Researcher: The target is a MurNAc-LAA domain-containing protein from a marine sediment metagenome: MENVWAIDPGHGGMISGIYQTFPDKMYQHPPMEPFYEGVFNRTIKDKLINRCNKIGIQVIDICPTELDVGLDERADIANIYYRQYPNLVGISLHSNAGKGTGFEVYTSVGETRSDKYAQILCKELKKRFPEIVFRQDTVDGDFDKEAHFYILKNTKCPWILPECLFFDNYEDYKKLIDPEFQDQYADTLVNFMLKSELVL

The starting minibinder is: DELDEAERADLAEYRRRLRALADEPGPIRLVPVIVELSSGEQLALYFPESPAIEALREAGEPPTIAEALEAFRRWR

Structure prediction before any mutation:
């Protein structure tokens, strides 16, 4: 059975020039314009969903609004869809902060299938971006990890949460704002989805 | 983020109704309705797609939480 993919773009977007998660989940590298994580997450979501639609991968957008839907509501929505689609797999799109660089992937607690999805994503990321560090099980003092863990703890289906680079790291930030990097990351996510359906 | 008393009650009812949808037979497609609080702040609340909910989404002015809940009650 093919998966149905729940896509959860973390945080809020932009409405009339106002970042909907302000003042959190953003960073400015002067003299550059500020980076807004929730806007980046939605850019990746749009690229990902467009690709999935073209090749027939079934997706559900968990947060089809620029408003910052609460974490408890996102989990509730995901669980409603899981009831209807026993083959639902979730992905929360994020970018990291807190004195690091590279990729991380977090998985739902107590769901062993999530670990297998994370392993496949890790392999696809390393293949596409061999020069970029993939971090393993690093703990830092970032309060956002508590918030990200809510969706993992409170969804009933397999769920992964990739952290795409660190937006408060200038070298990572340069990649995050680069449309070519964004396209390569979306391509990697599609390849991950296709690979996971072949081997799981 | 101050809610008046009625809005607090309506939001609590919304969350209860949302969670109850997990027990409803499918298929259910959830769509956002942008509601406006008395403060002028906006929230996205999710409801099963229906003619009443679609009418609220297409209206020129955002509904209140109470108006969205009334449309949701008629869904069943």

How does it sit?

Modeller: Every structure and binding outcome here is computed, not measured. The binder's first helix lies along a target helix. Its Arg15 and Arg19 form salt bridges with target Asp72 and Asp76, its Tyr14 hydrogen-bonds to target Glu73, and its Leu18, Leu21 and Ala22 gather around target Ile80. Two binder strands cover target Ile77, Tyr81 and the loop carrying Pro64, Thr65 and Leu67.

Researcher: What happens with glutamine 42 to aspartate and alanine 44 to isoleucine, in the binder's second strand?

Modeller: That design ranks far worse than the start, our reference. Both original residues touch target Leu67, and Ala44 also meets target Thr65. The mutant cannot be placed reliably; a charge beside leucine or crowding against the loop could be responsible.

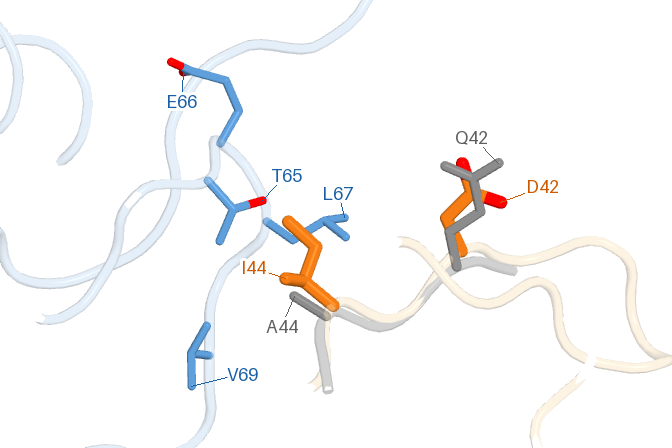
Glutamine 42 to aspartate and alanine 44 to isoleucine on the earlier pose, with old side chains gray, new ones orange, and target residues including Thr65 and Leu67 blue. Each close-up shows one of several predicted models, with close polar atoms joined by dashes; a bond that most other predictions lack is treated as absent in the text.

Researcher: And tyrosine 14 to histidine with alanine 44 to leucine?

Modeller: The pair is predicted to weaken binding. No dependable pose emerges, but the shorter histidine may miss tyrosine's hydrogen bond to target Glu73, and leucine may not fit where alanine meets the target loop.

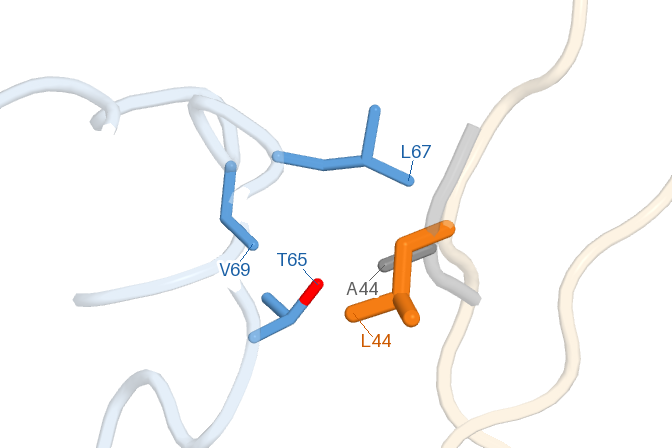
Alanine 44 to leucine beside target Thr65, Leu67 and Val69.

Researcher: What about arginine 19 to lysine and aspartate 23 to glutamate, in the first helix?

Modeller: Together they are predicted to be deleterious, although both preserve charge. Binder Asp23 only grazes target Arg83, whereas Arg19 pairs with target Asp76. Lysine may not reproduce the geometry of arginine's broad, flat tip, though the new pose is uncertain.

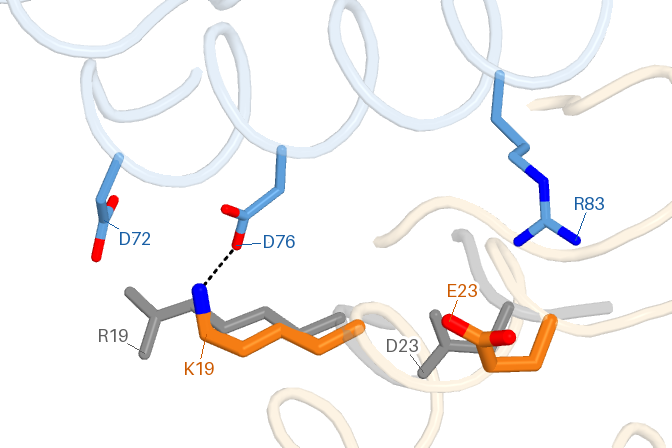
Arginine 19 to lysine and aspartate 23 to glutamate, with target Asp72, Asp76 and Arg83.

Researcher: In the strands, how do valine 33 to leucine and alanine 44 to valine fare?

Modeller: The design ranks worse, and its placement is unresolved. Binder Val33 has no lasting target contact, so I suspect the branched valine beside target Thr65 and Leu67, though Leu33 could disturb the binder's own fold.

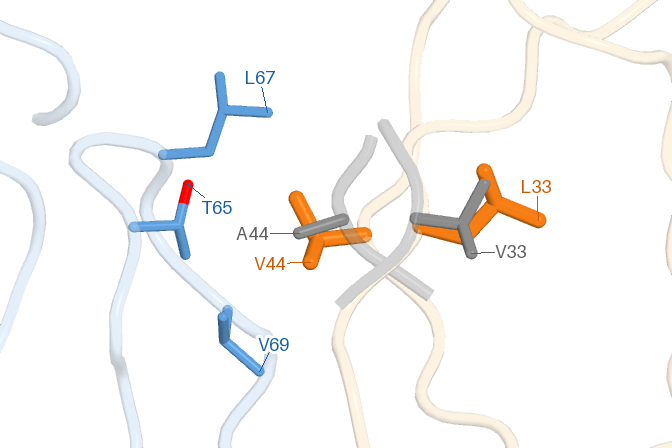
Valine 33 to leucine and alanine 44 to valine, with target Thr65, Leu67 and Val69.

Researcher: Alanine 44 to methionine with tyrosine 46 to phenylalanine?

Modeller: This is expected to be a weaker binder. Its second strand loses the Tyr46 hydroxyl, the likely hydrogen-bond partner of target Ile62's backbone, and gains bulk at position 44. Either could matter, and there is no trustworthy pose to consult.

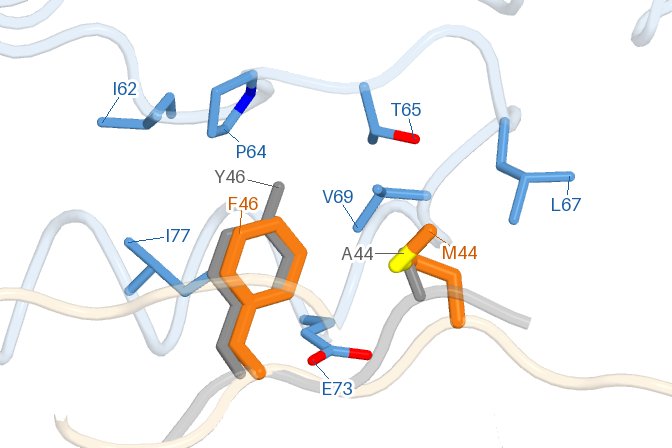
Alanine 44 to methionine and tyrosine 46 to phenylalanine, near target Ile62, Pro64, Leu67 and Ile77.

Researcher: What comes of isoleucine 34 to valine and phenylalanine 47 to valine?

Modeller: They are predicted to improve binding, and this design becomes the reference. In the first strand, Val34 still touches target Leu67, while position 47 in the second has no steady contact before or after. Binder Glu24 gains a backbone hydrogen bond with target Arg83, but some contacts go, including binder Tyr46's bond to target Ile62. The contacts do not clearly explain the gain.

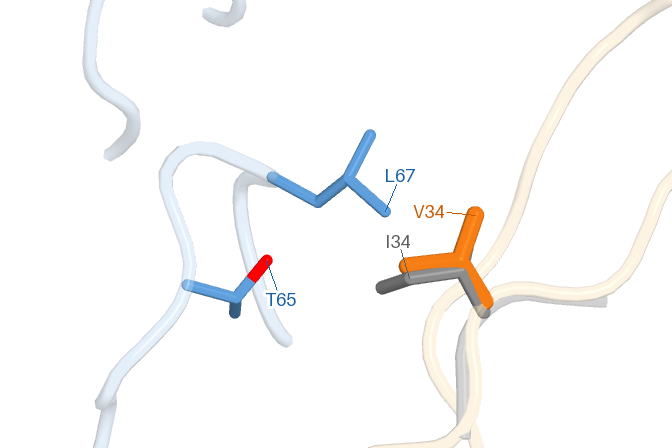
Isoleucine 34 to valine beside target Thr65 and Leu67.

Researcher: How about leucine 21 to isoleucine and tyrosine 46 to arginine?

Modeller: That combination is predicted to impair binding severely, leaving no reliable pose. Binder Leu21 rests against target Ile80, and binder Tyr46 against target Pro64, Val69 and Ile77. Arginine would bring charge into that greasy patch, while isoleucine's branching may suit the helix less well.

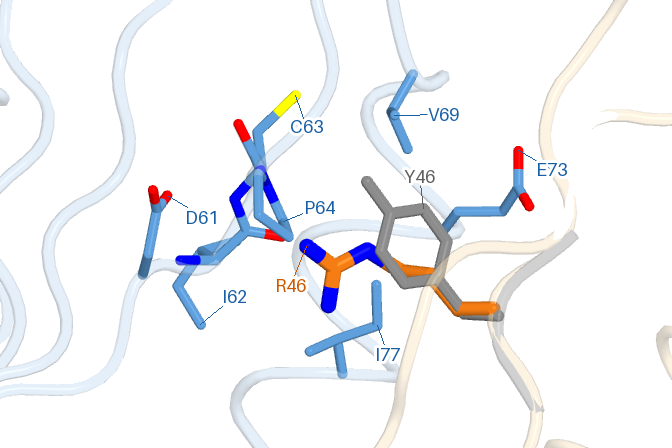
Tyrosine 46 to arginine, overlaid on the earlier pose near target Pro64, Val69 and Ile77.

Researcher: And glutamate 2 to aspartate with tyrosine 46 to methionine?

Modeller: This is expected to be a much stronger binder, and both mutations carry forward into the reference. Met46 keeps contact with target Pro64 and Ile77 but not Val69, and binder Ala44 regains target Thr65. Flexible, nonpolar methionine may fit this patch better than a rigid ring. Position 2, in a loop, makes no steady contact, although its contribution cannot be excluded.

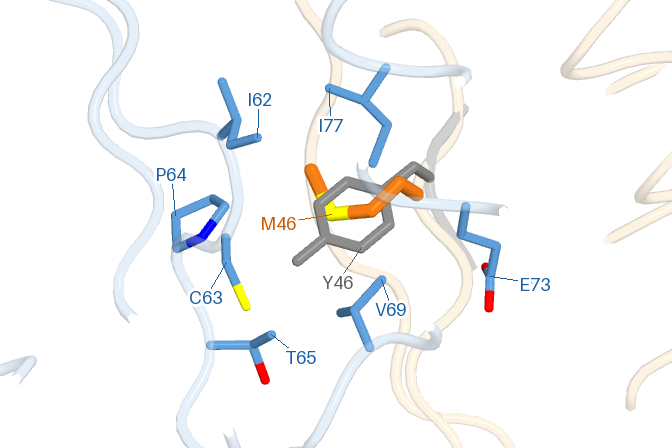
Tyrosine 46 to methionine among target Pro64, Thr65, Val69 and Ile77.

Researcher: What do isoleucine 28 to alanine and proline 32 to phenylalanine do?

Modeller: They are predicted to weaken binding greatly. The binder's loop residue Ile28 leans on target Gln84, and its first-strand Pro32 meets target Pro64 and Thr65. Alanine offers less surface and phenylalanine may be too large, but the mutant's placement is too uncertain to tell.

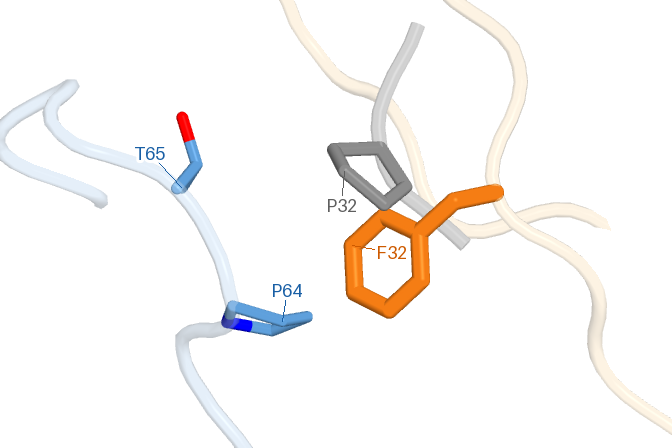
Proline 32 to phenylalanine beside target Pro64 and Thr65.

Researcher: Arginine 17 to glutamate with glutamate 24 to aspartate?

Modeller: The pair is predicted to be neutral, so the reference stays. Helix position 17 has no persistent target contact with either charge, and loop position 24 only brushes target Arg83 at either length, which fits the lack of change.

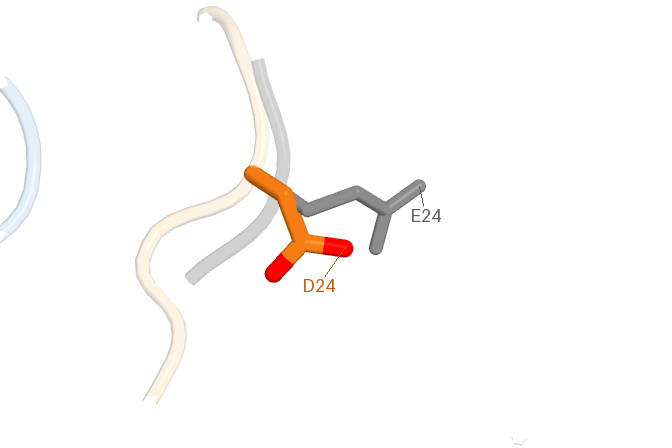
Glutamate 24 to aspartate, with no target residue near enough to draw.

Researcher: What about arginine 19 to methionine and leucine 30 to lysine?

Modeller: That design ranks far worse and has no convincing pose. Methionine cannot keep the salt bridge to target Asp76. Meanwhile, the first strand's Leu30 nestles among target Ile77, Ile80 and Tyr81, where burying a charged lysine is probably costly.

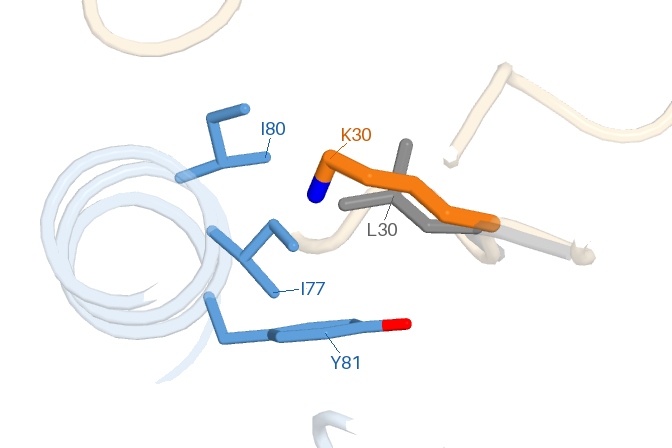
Leucine 30 to lysine, overlaid on the earlier pose beside target Ile77, Ile80 and Tyr81.

Researcher: And arginine 19 to alanine with glutamate 24 to leucine?

Modeller: These are predicted to be strongly deleterious. Ala19 hardly reaches target Asp76, and Leu24 gives up a faint contact with target Arg83. Binder Met46 gains a backbone hydrogen bond with target Glu73, apparently too little to replace the salt bridge.

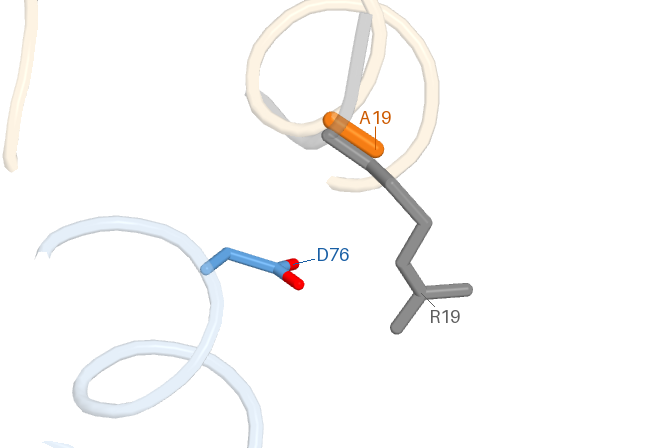
Arginine 19 to alanine opposite target Asp76.

Researcher: How does glutamate 24 to aspartate fare with threonine 64 to serine?

Modeller: These loop mutations are predicted to strengthen binding, and both join the reference. Asp24 only skims target Arg83 and Gln84, and binder position 64 has no steady contact either way, so the interface offers little explanation. Since Asp24 with Glu17 is neutral, either Ser64 helps here or Glu17 cancels a benefit there.

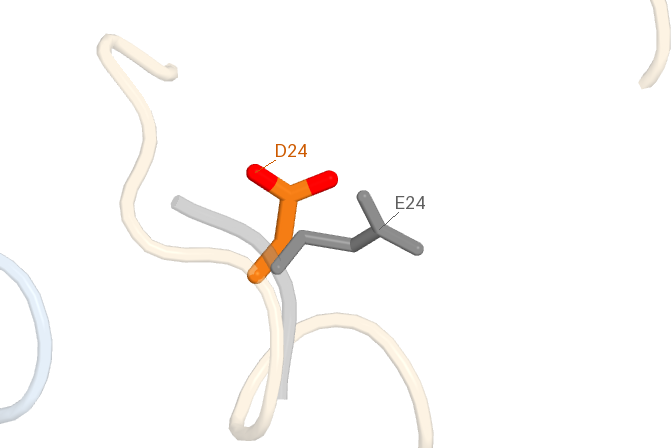
Glutamate 24 to aspartate, with no target residue within drawing range.

Researcher: What follows from arginine 19 to glutamate and proline 27 to alanine?

Modeller: The result is expected to be a much weaker binder. Glu19 scarcely meets target Asp76, and like charges probably repel where a salt bridge stood. Loop position 27 stays marginal to target Gln84, but binder Ala22 loses target Ile80, and binder Pro32 loses target Thr65.

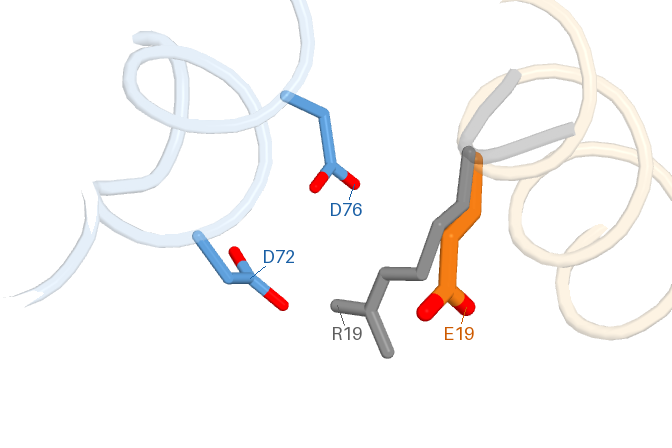
Arginine 19 to glutamate near target Asp72 and Asp76.

Researcher: Alanine 44 to valine with methionine 46 to histidine?

Modeller: It ranks far worse. His46 hydrogen-bonds to target Tyr81 and the backbone of target Asp61 and Ile62, but the binder shifts. Val44 meets target Pro64 instead of Thr65 and Leu67, binder Arg15 switches from target Asp72 to Glu73, and binder Leu30 loses target Ile77. The new polar bonds seem not to repay the disturbed fit.

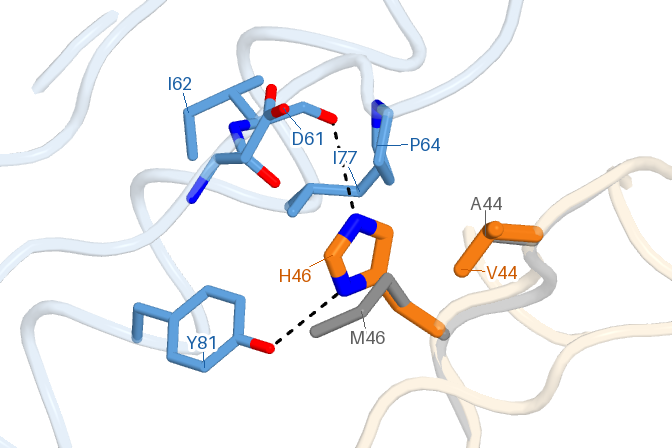
Alanine 44 to valine and methionine 46 to histidine, with the old binder overlaid on the new pose near target Asp61, Ile62, Pro64 and Tyr81.

Researcher: And leucine 18 to phenylalanine with glutamine 42 to tyrosine?

Modeller: They are predicted to impair binding sharply. Phe18 keeps target Asp76 and Ile80 and trades Glu73 for Ile77, while Tyr42 loses a slight contact with target Leu67. Binder Arg15's salt bridge disappears, as does binder Ala22's contact with target Ile80, suggesting that the ring at position 18 displaces its helix neighbours.

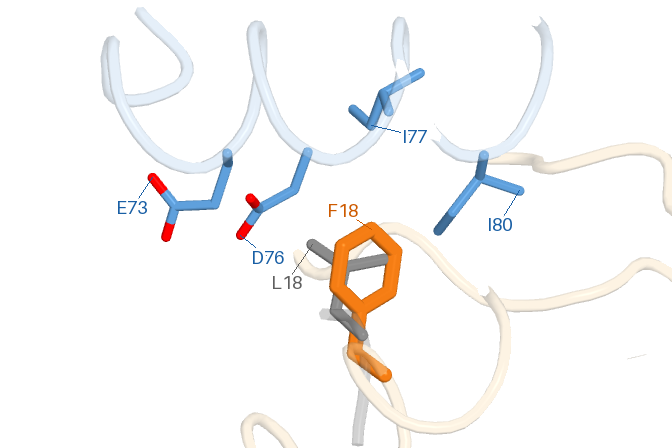
Leucine 18 to phenylalanine among target Glu73, Asp76, Ile77 and Ile80.

Researcher: Which design ranks best overall?

Modeller: The one carrying Asp2, Asp24, Val34, Met46, Val47 and Ser64, which ranks far better than the start and has a confidently predicted interface: DDLDEAERADLAEYRRRLRALADDPGPIRLVPVVVELSSGEQLALMVPESPAIEALREAGEPPSIAEALEAFRRWR

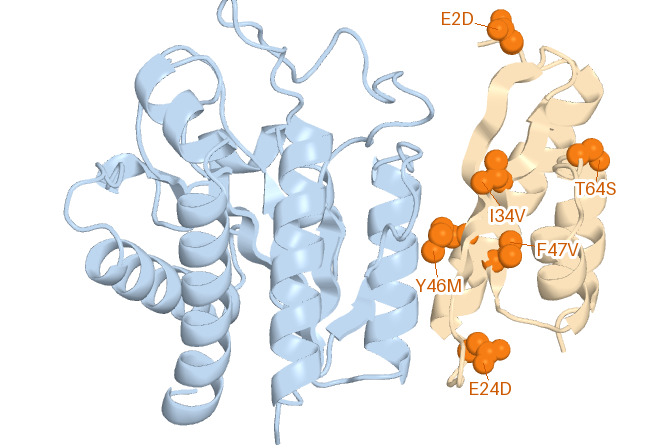
The final complex, with the target pale blue, the binder pale orange and side chains that differ from the start as orange spheres.

Researcher: What does this target want from a binder?

Modeller: The predictions favor arginines at binder positions 15 and 19 facing target Asp72 and Asp76, with binder Tyr14 hydrogen-bonding to target Glu73. They favor aliphatic side chains around target Ile80, supplied by the binder's Leu18, Leu21, Ala22, Ile28 and Leu30; the last two also make backbone hydrogen bonds with target Gln84 and Tyr81. Along the target loop they favor the compact Pro32, Val34 and Ala44, with flexible Met46 spanning target Pro64 and Ile77.

They disfavor designs that replace binder Arg19, enlarge Ala44, put rings at positions 18 or 32, charge at 30 or 46, or histidine at 46. Because the mutations come in pairs, each single-position preference remains an inference.